The target is the transcription antitermination protein NusB.

Target sequence: MNHLQDTTIKSPSPPFAGKRRARVLAVQCLYNIALTPENVKPANHIIADILAYGANASEELDQQYFLSLIKSAYSNISSLHKNLQKYLANGWKVGRLPEPIQAILVLAAYELIYNFEVPVRILINEYIEITKIFNHPGEAGFVNSILDKISKEFSREQ

Starting minibinder sequence: MSSEELDKLAEKLLKELEKEEKSEKEELYKLFDIVDEAWEKKVRKLFEEVDEEVEKTGKYTPKARKKAKESKELDKEYGEKLLKIVKRLR

The predicted pose of the binder on its target:
Amino acid sequence: MNHLQDTTIKSPSPPFAGKRRARVLAVQCLYNIALTPENVKPANHIIADILAYGANASEELDQQYFLSLIKSAYSNISSLHKNLQKYLANGWKVGRLPEPIQAILVLAAYELIYNFEVPVRILINEYIEITKIFNHPGEAGFVNSILDKISKEFSREQ
Amino acid sequence: MSSEELDKLAEKLLKELEKEEKSEKEELYKLFDIVDEAWEKKVRKLFEEVDEEVEKTGKYTPKARKKAKESKELDKEYGEKLLKIVKRLR
């Protein structure tokens, strides 16, 4: 039995369970957009369909949080990629990372830079756990290193 | 009417129902795009101002935070409209 099955997960215990689902769905959404040529299906239509699917699949989904997150991150995706590129080792390109890792980093960078109401440690922990959910546990340390650098450089001070 | 004729009629009617759903879906996409374009134009301008401030100063100033907060209010307003559209796609 896979520990991802819902029989043992207690959604009321963690605060923001609906936001966790929204973040996971946003990663899936960016992944699908990256794999779909714009002339086949526009990114906005993918977003609309994935939100409709996610809303049908889970009453816990924070739909407004998902929509705000995915639309804002995607609208800024070029800027977010530019910011991420600064923290990669020489010779690495954001675009050569696995697609799920690119999506995770983009969304996490967006939230670290623009969603100052959520504590940095909570955001970093969320995206580390999401990295594991997308079956990339070996990249968790890499993701943590990048997000830690972003949080320090974008000064989340008073 | 024979069983084969009934099957052909049923297939034809099911394809016509699919067509009607696809047409409605395309109209909902158009509405989504219109609302989203209005939202994106307002939010993009705010984010560009935030990006410029952070690039010039090297930090997330109170001015940048205010712009980011303004974008969250726009997110709520336009998000409610988009959610109504998506509910009909469900």

Every effect described here comes from comparing computed models of the interface, so neither the structures nor the outcomes are measured.

What does Asp51→Phe do in the binder's second helix? It is predicted to strengthen binding greatly. Asp51 makes a hydrogen bond to the target's Ser79, whereas the phenylalanine ring rests against the target's Asn83 and Ile113. Covering nonpolar surface probably repays more than the lost bond is worth. This design becomes the template, the best so far, on which the next round builds.

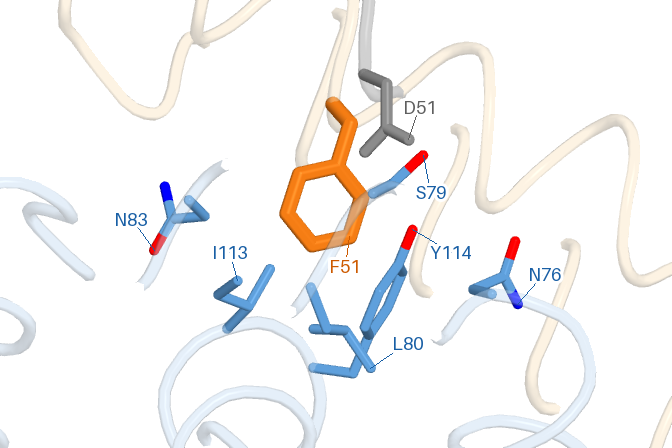
Asp51→Phe near the target's Ser79, Asn83 and Ile113, with the old side chain gray, the new one orange and target residues blue. Each close-up shows one of several predicted models, with close polar atoms joined by dashes; the text goes by what most predictions agree on, which may be fewer bonds.

How does the binder respond to Glu80→Lys in its third helix? Predicted binding is essentially unchanged. Either side chain only grazes the target's Gln64, which may be why reversing the charge matters so little. The template stays.

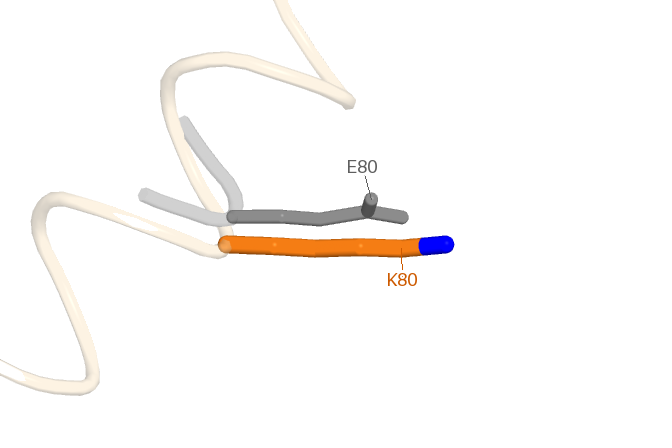
Glu80→Lys, with no target residue close enough to be drawn.

What comes of Asp36→Trp in the second helix? Binding is predicted to stay about level, and the mutation is not kept. Asp36 forms a hydrogen bond with the target's Asn44 and a salt bridge with its Lys71. Tryptophan gives up both but lies across Asn44, Ile47 and Lys71, while the binder's Asp33 and Asp75 pick up the polar bonds to Asn44 and Lys71. These gains plausibly balance the losses.

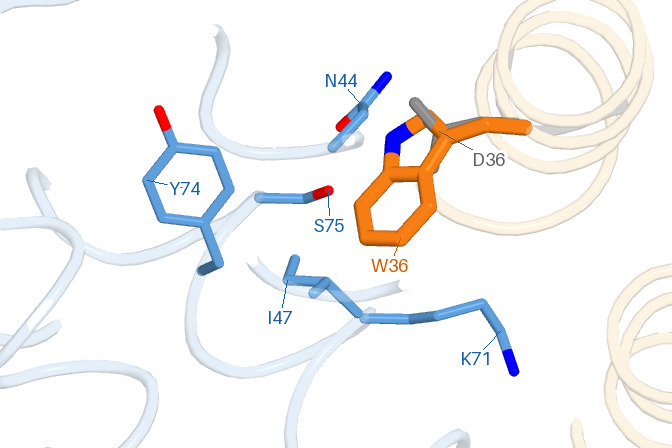
Asp36→Trp beside the target's Asn44, Ile47 and Lys71.

What happens when Lys72→His joins Glu80→Lys in the third helix? The pair is predicted to impair binding and is dropped. Lys72 forms a salt bridge with the target's Glu117. Histidine, shorter and mostly uncharged, instead hydrogen-bonds to the target's Tyr110 and touches Tyr114 and Asn115. Since Glu80→Lys alone is neutral, the lost salt bridge is the likelier cause.

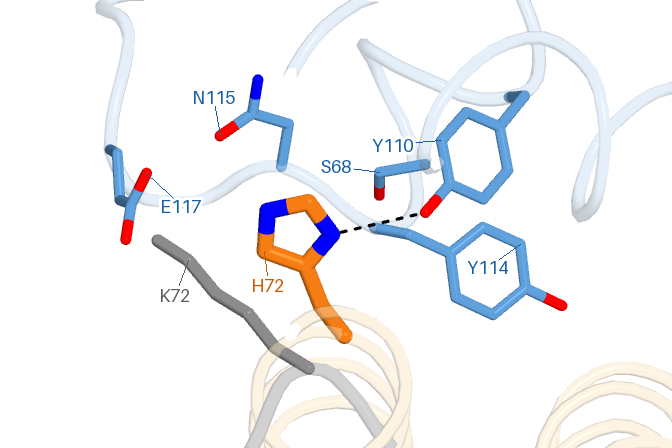
Lys72→His among the target's Tyr110, Tyr114, Asn115 and Glu117.

How does Asp36→Leu fare? It is predicted to weaken binding, so Asp36 remains. Leucine still touches the target's Asn44 and Lys71, but its side chain can form neither of aspartate's polar bonds. Unlike tryptophan, it does not reach Ile47, and no replacement salt bridge to Lys71 appears, so it may offer too little in return. The binder's Lys25 also loses its salt bridge to the target's Asp49.

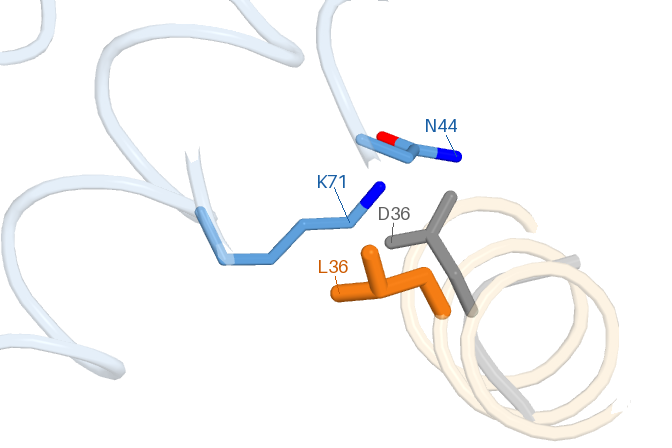
Asp36→Leu next to the target's Asn44 and Lys71.

What follows from Val54→Met in the second helix together with Asp75→Thr in the third? The predicted effect on binding is negligible. Methionine keeps valine's contact with the target's Phe154 and extends to Glu153. Threonine stays against the target's Ser68, but the hydrogen bond moves from that serine to Ser72. Both look like even trades, although opposing effects could be cancelling. Neither is carried forward.

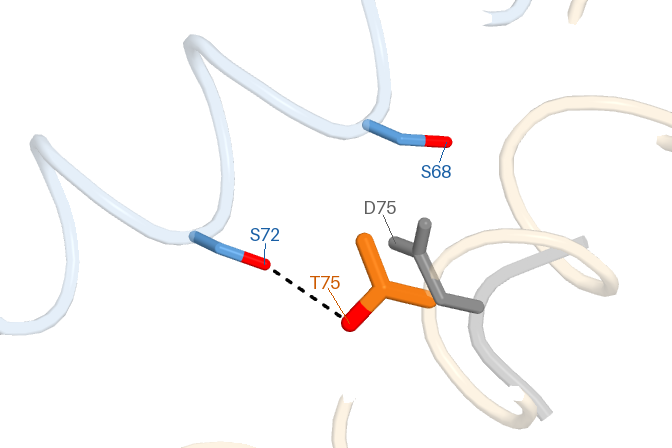
Asp75→Thr by the target's Ser68 and Ser72.

What about Glu21→Pro, in a binder loop, with Glu37→Lys in the second helix? Together they are predicted to improve binding. Neither position holds a lasting contact with the target before or after, and the only gain is that the binder's Glu55 settles against the target's Phe154. The contacts do little to explain the result. A stiffer loop or a less negative surface might contribute, but this round cannot separate the two mutations. Both enter the template.

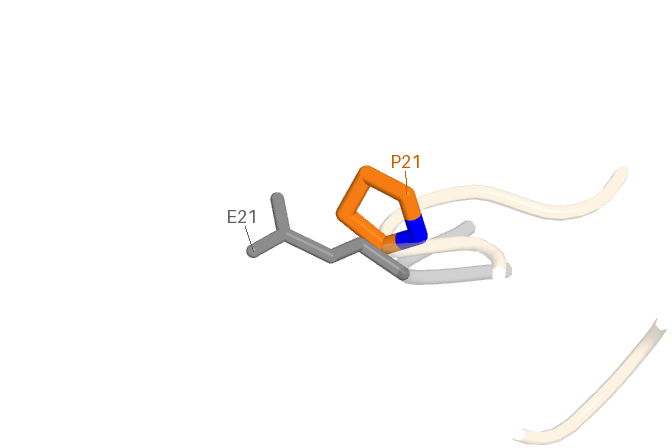
Glu21→Pro, with no target residue near enough to show.

What does Glu80→Lys do on this new template? Once more, predicted binding hardly moves, and the mutation is left out. Lysine, like glutamate, just brushes the target's Gln64, consistent with a position at the rim of the interface.

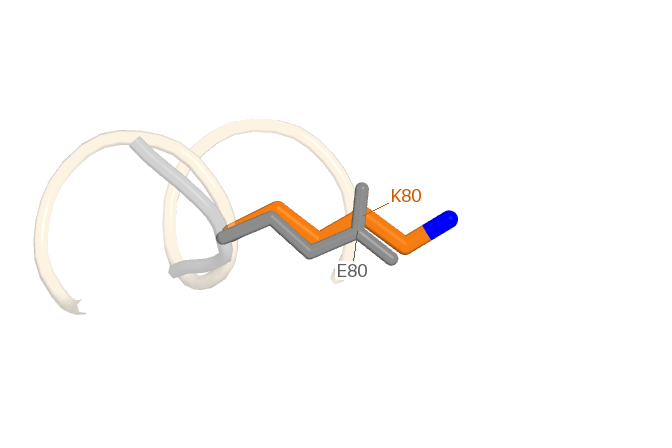
Glu80→Lys on the updated template, with no target residue in drawing range.

Where does Phe51→Thr lead? The smaller residue is predicted to impair binding, and the template keeps Phe51. Here the ring covers the target's Ser79, Leu80 and Ile113, whereas threonine scarcely reaches Ser79. The binder's Trp39 and Arg44 also lose hold of the target's Ser75. With both aspartate and threonine trailing phenylalanine, this site seems to need a large nonpolar side chain.

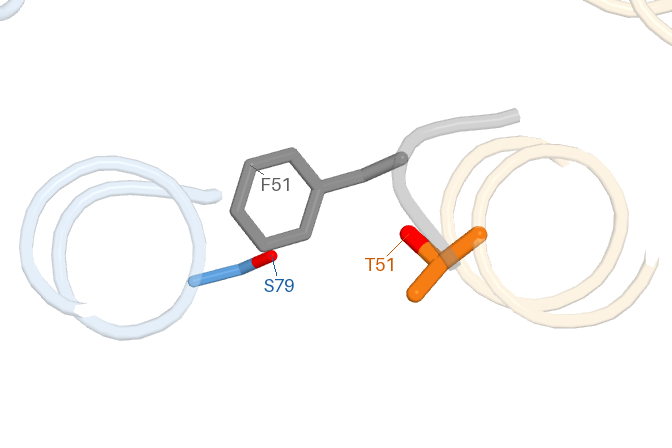
Phe51→Thr near the target's Ser79, with the old binder laid onto the new pose.

What is the effect of Tyr29→Phe in the second helix? Removing the hydroxyl group is predicted to weaken binding, so Tyr29 stays. Tyrosine lies against the target's His45 and Asp49 and hydrogen-bonds to the latter. Phenylalanine touches His45 and Ala48 but has nothing to offer the Asp49 carboxylate, and the binder's Asp33 loses its hydrogen bond to His45. The hydroxyl probably helps anchor this polar patch.

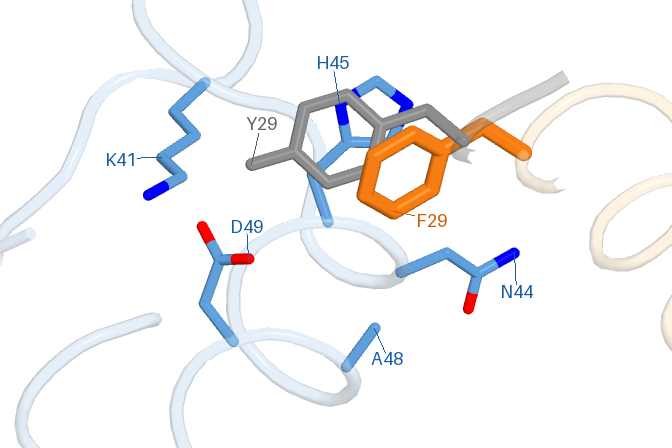
Tyr29→Phe facing the target's His45, Ala48 and Asp49.

How does the charge reversal Glu55→Lys turn out, late in the second helix? It is predicted to impair binding and is set aside. Glu55 leans on the target's Phe154, while lysine finds no stable partner. The target's Lys86 is nearby, so repulsion between like charges may add to the cost of the lost contact.

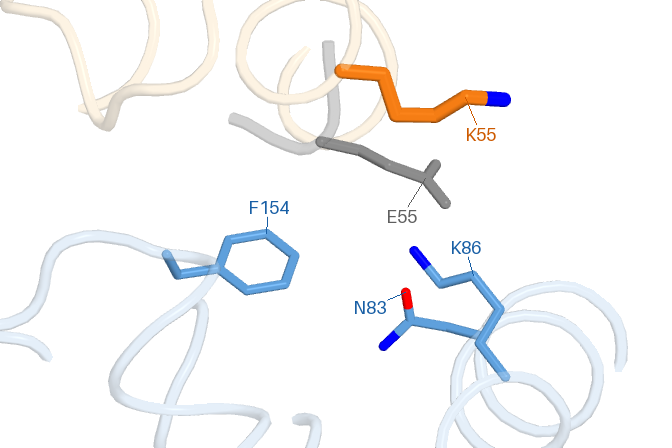
Glu55→Lys near the target's Asn83, Lys86 and Phe154.

What if Tyr29→Phe is combined with Leu83→Ala in the third helix? This design is predicted to weaken binding sharply and is discarded. The hydrogen bond to the target's Asp49 disappears again. In addition, Leu83 nestles against the target's Gln63, Gln64 and Leu67, whereas alanine retains only a faint touch on Leu67. The drop exceeds that for Tyr29→Phe alone, suggesting that the missing leucine adds to the damage.

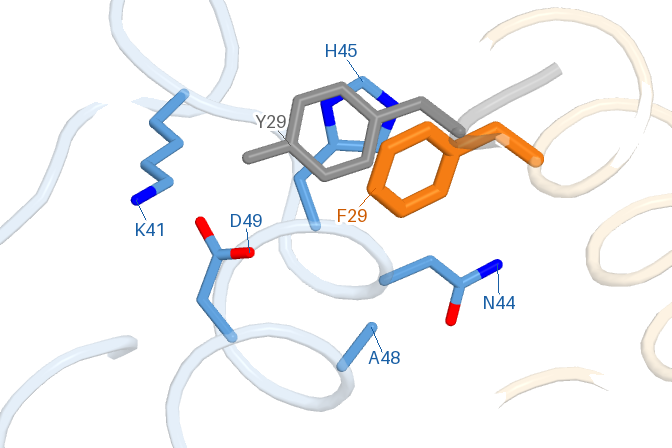
Tyr29→Phe in the double mutant, beside the target's His45, Ala48 and Asp49.

What results from Asp7→Glu in the first helix plus Tyr60→Phe in the loop after the second? The combination is predicted to impair binding, and the template is unchanged. Position 7 makes no steady contact in either form. Tyr60 hydrogen-bonds to the backbone of the target's Ile113 and sits against Ile113, Phe116 and Arg156; phenylalanine keeps only the Phe116 contact. The hydroxyl may hold the ring in place, though Tyr60→Phe is not tested alone.

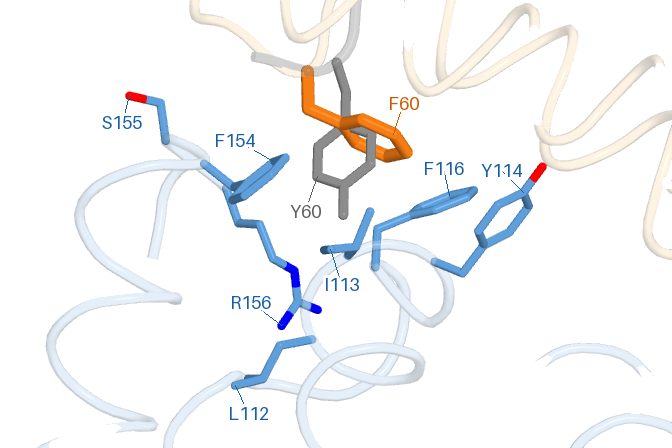
Tyr60→Phe among the target's Ile113, Phe116 and Arg156.

What does Leu83→Ala do by itself? It is predicted to weaken binding severely, so Leu83 is retained. Alanine's methyl group is too short to fill the space beside the target's Gln63, Gln64 and Leu67, and the binder's Trp39 also slips away from the target's Ser72 and Ser75. This mutation is enough for a large predicted loss, most likely because it removes hydrophobic packing that steadies the interface.

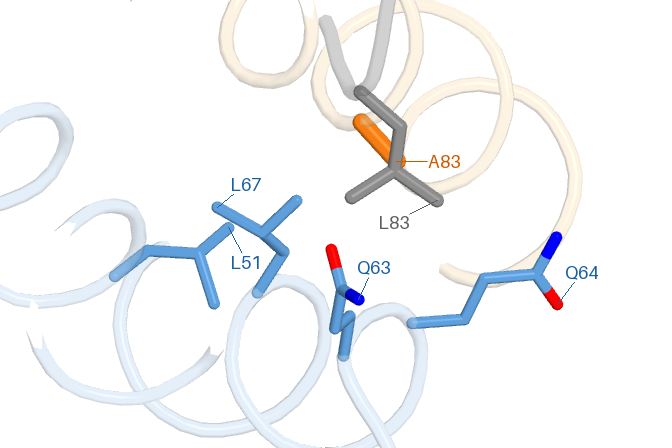
Leu83→Ala opposite the target's Gln63, Gln64 and Leu67.

How does Tyr60→Phe fare alongside Glu24→Asp, in an earlier binder loop? These two are predicted to impair binding and are not adopted. Neither acid at position 24 engages the target consistently. Phe60 touches the target's Phe116 and Phe154 but lacks the hydrogen bond to the Ile113 backbone. Two different pairings now share this loss and this outcome, which points toward the tyrosine hydroxyl without isolating it.

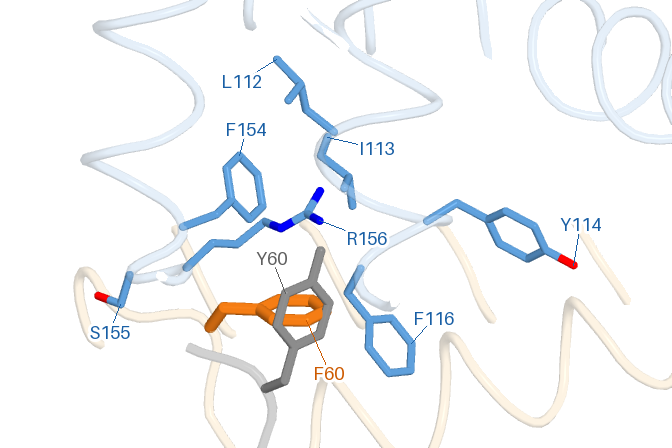
Tyr60→Phe near the target's Ile113, Phe116, Phe154 and Arg156.

The best design overall carries Glu21→Pro, Glu37→Lys and Asp51→Phe. It is predicted to bind far more strongly than the starting design, and its interface is modelled with confidence.

Final sequence: MSSEELDKLAEKLLKELEKEPKSEKEELYKLFDIVDKAWEKKVRKLFEEVFEEVEKTGKYTPKARKKAKESKELDKEYGEKLLKIVKRLR

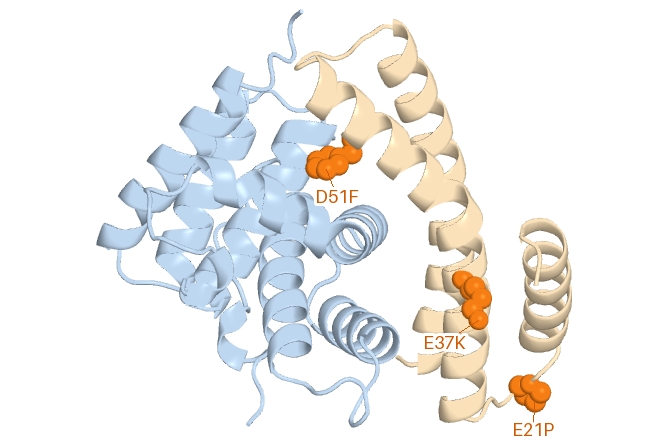
The final complex, with the target pale blue, the binder pale orange and the side chains that differ from the start as orange spheres.

Against NusB, the predictions favor substantial hydrophobic side chains at two binder positions: phenylalanine at 51, over the target's Ser79, Leu80 and Ile113, and leucine at 83, against its Gln63, Gln64 and Leu67. They also favor tyrosines whose hydroxyls find partners, with Tyr29 bonding to the target's Asp49 and, less certainly, Tyr60 to the backbone of its Ile113.

Among charged binder residues, the models prefer Glu55 near the target's Phe154 and probably Lys72 opposite its Glu117. Facing the target's Asn44 and Lys71, binder position 36 does about equally well with aspartate or tryptophan. Position 80 accepts either charge, and Pro21 with Lys37 is favored as a pair, for reasons that remain unclear. The changes to avoid, by these predictions, are shrinking the side chains at 51 or 83, removing either tyrosine hydroxyl, and placing leucine at 36, lysine at 55 or, probably, histidine at 72.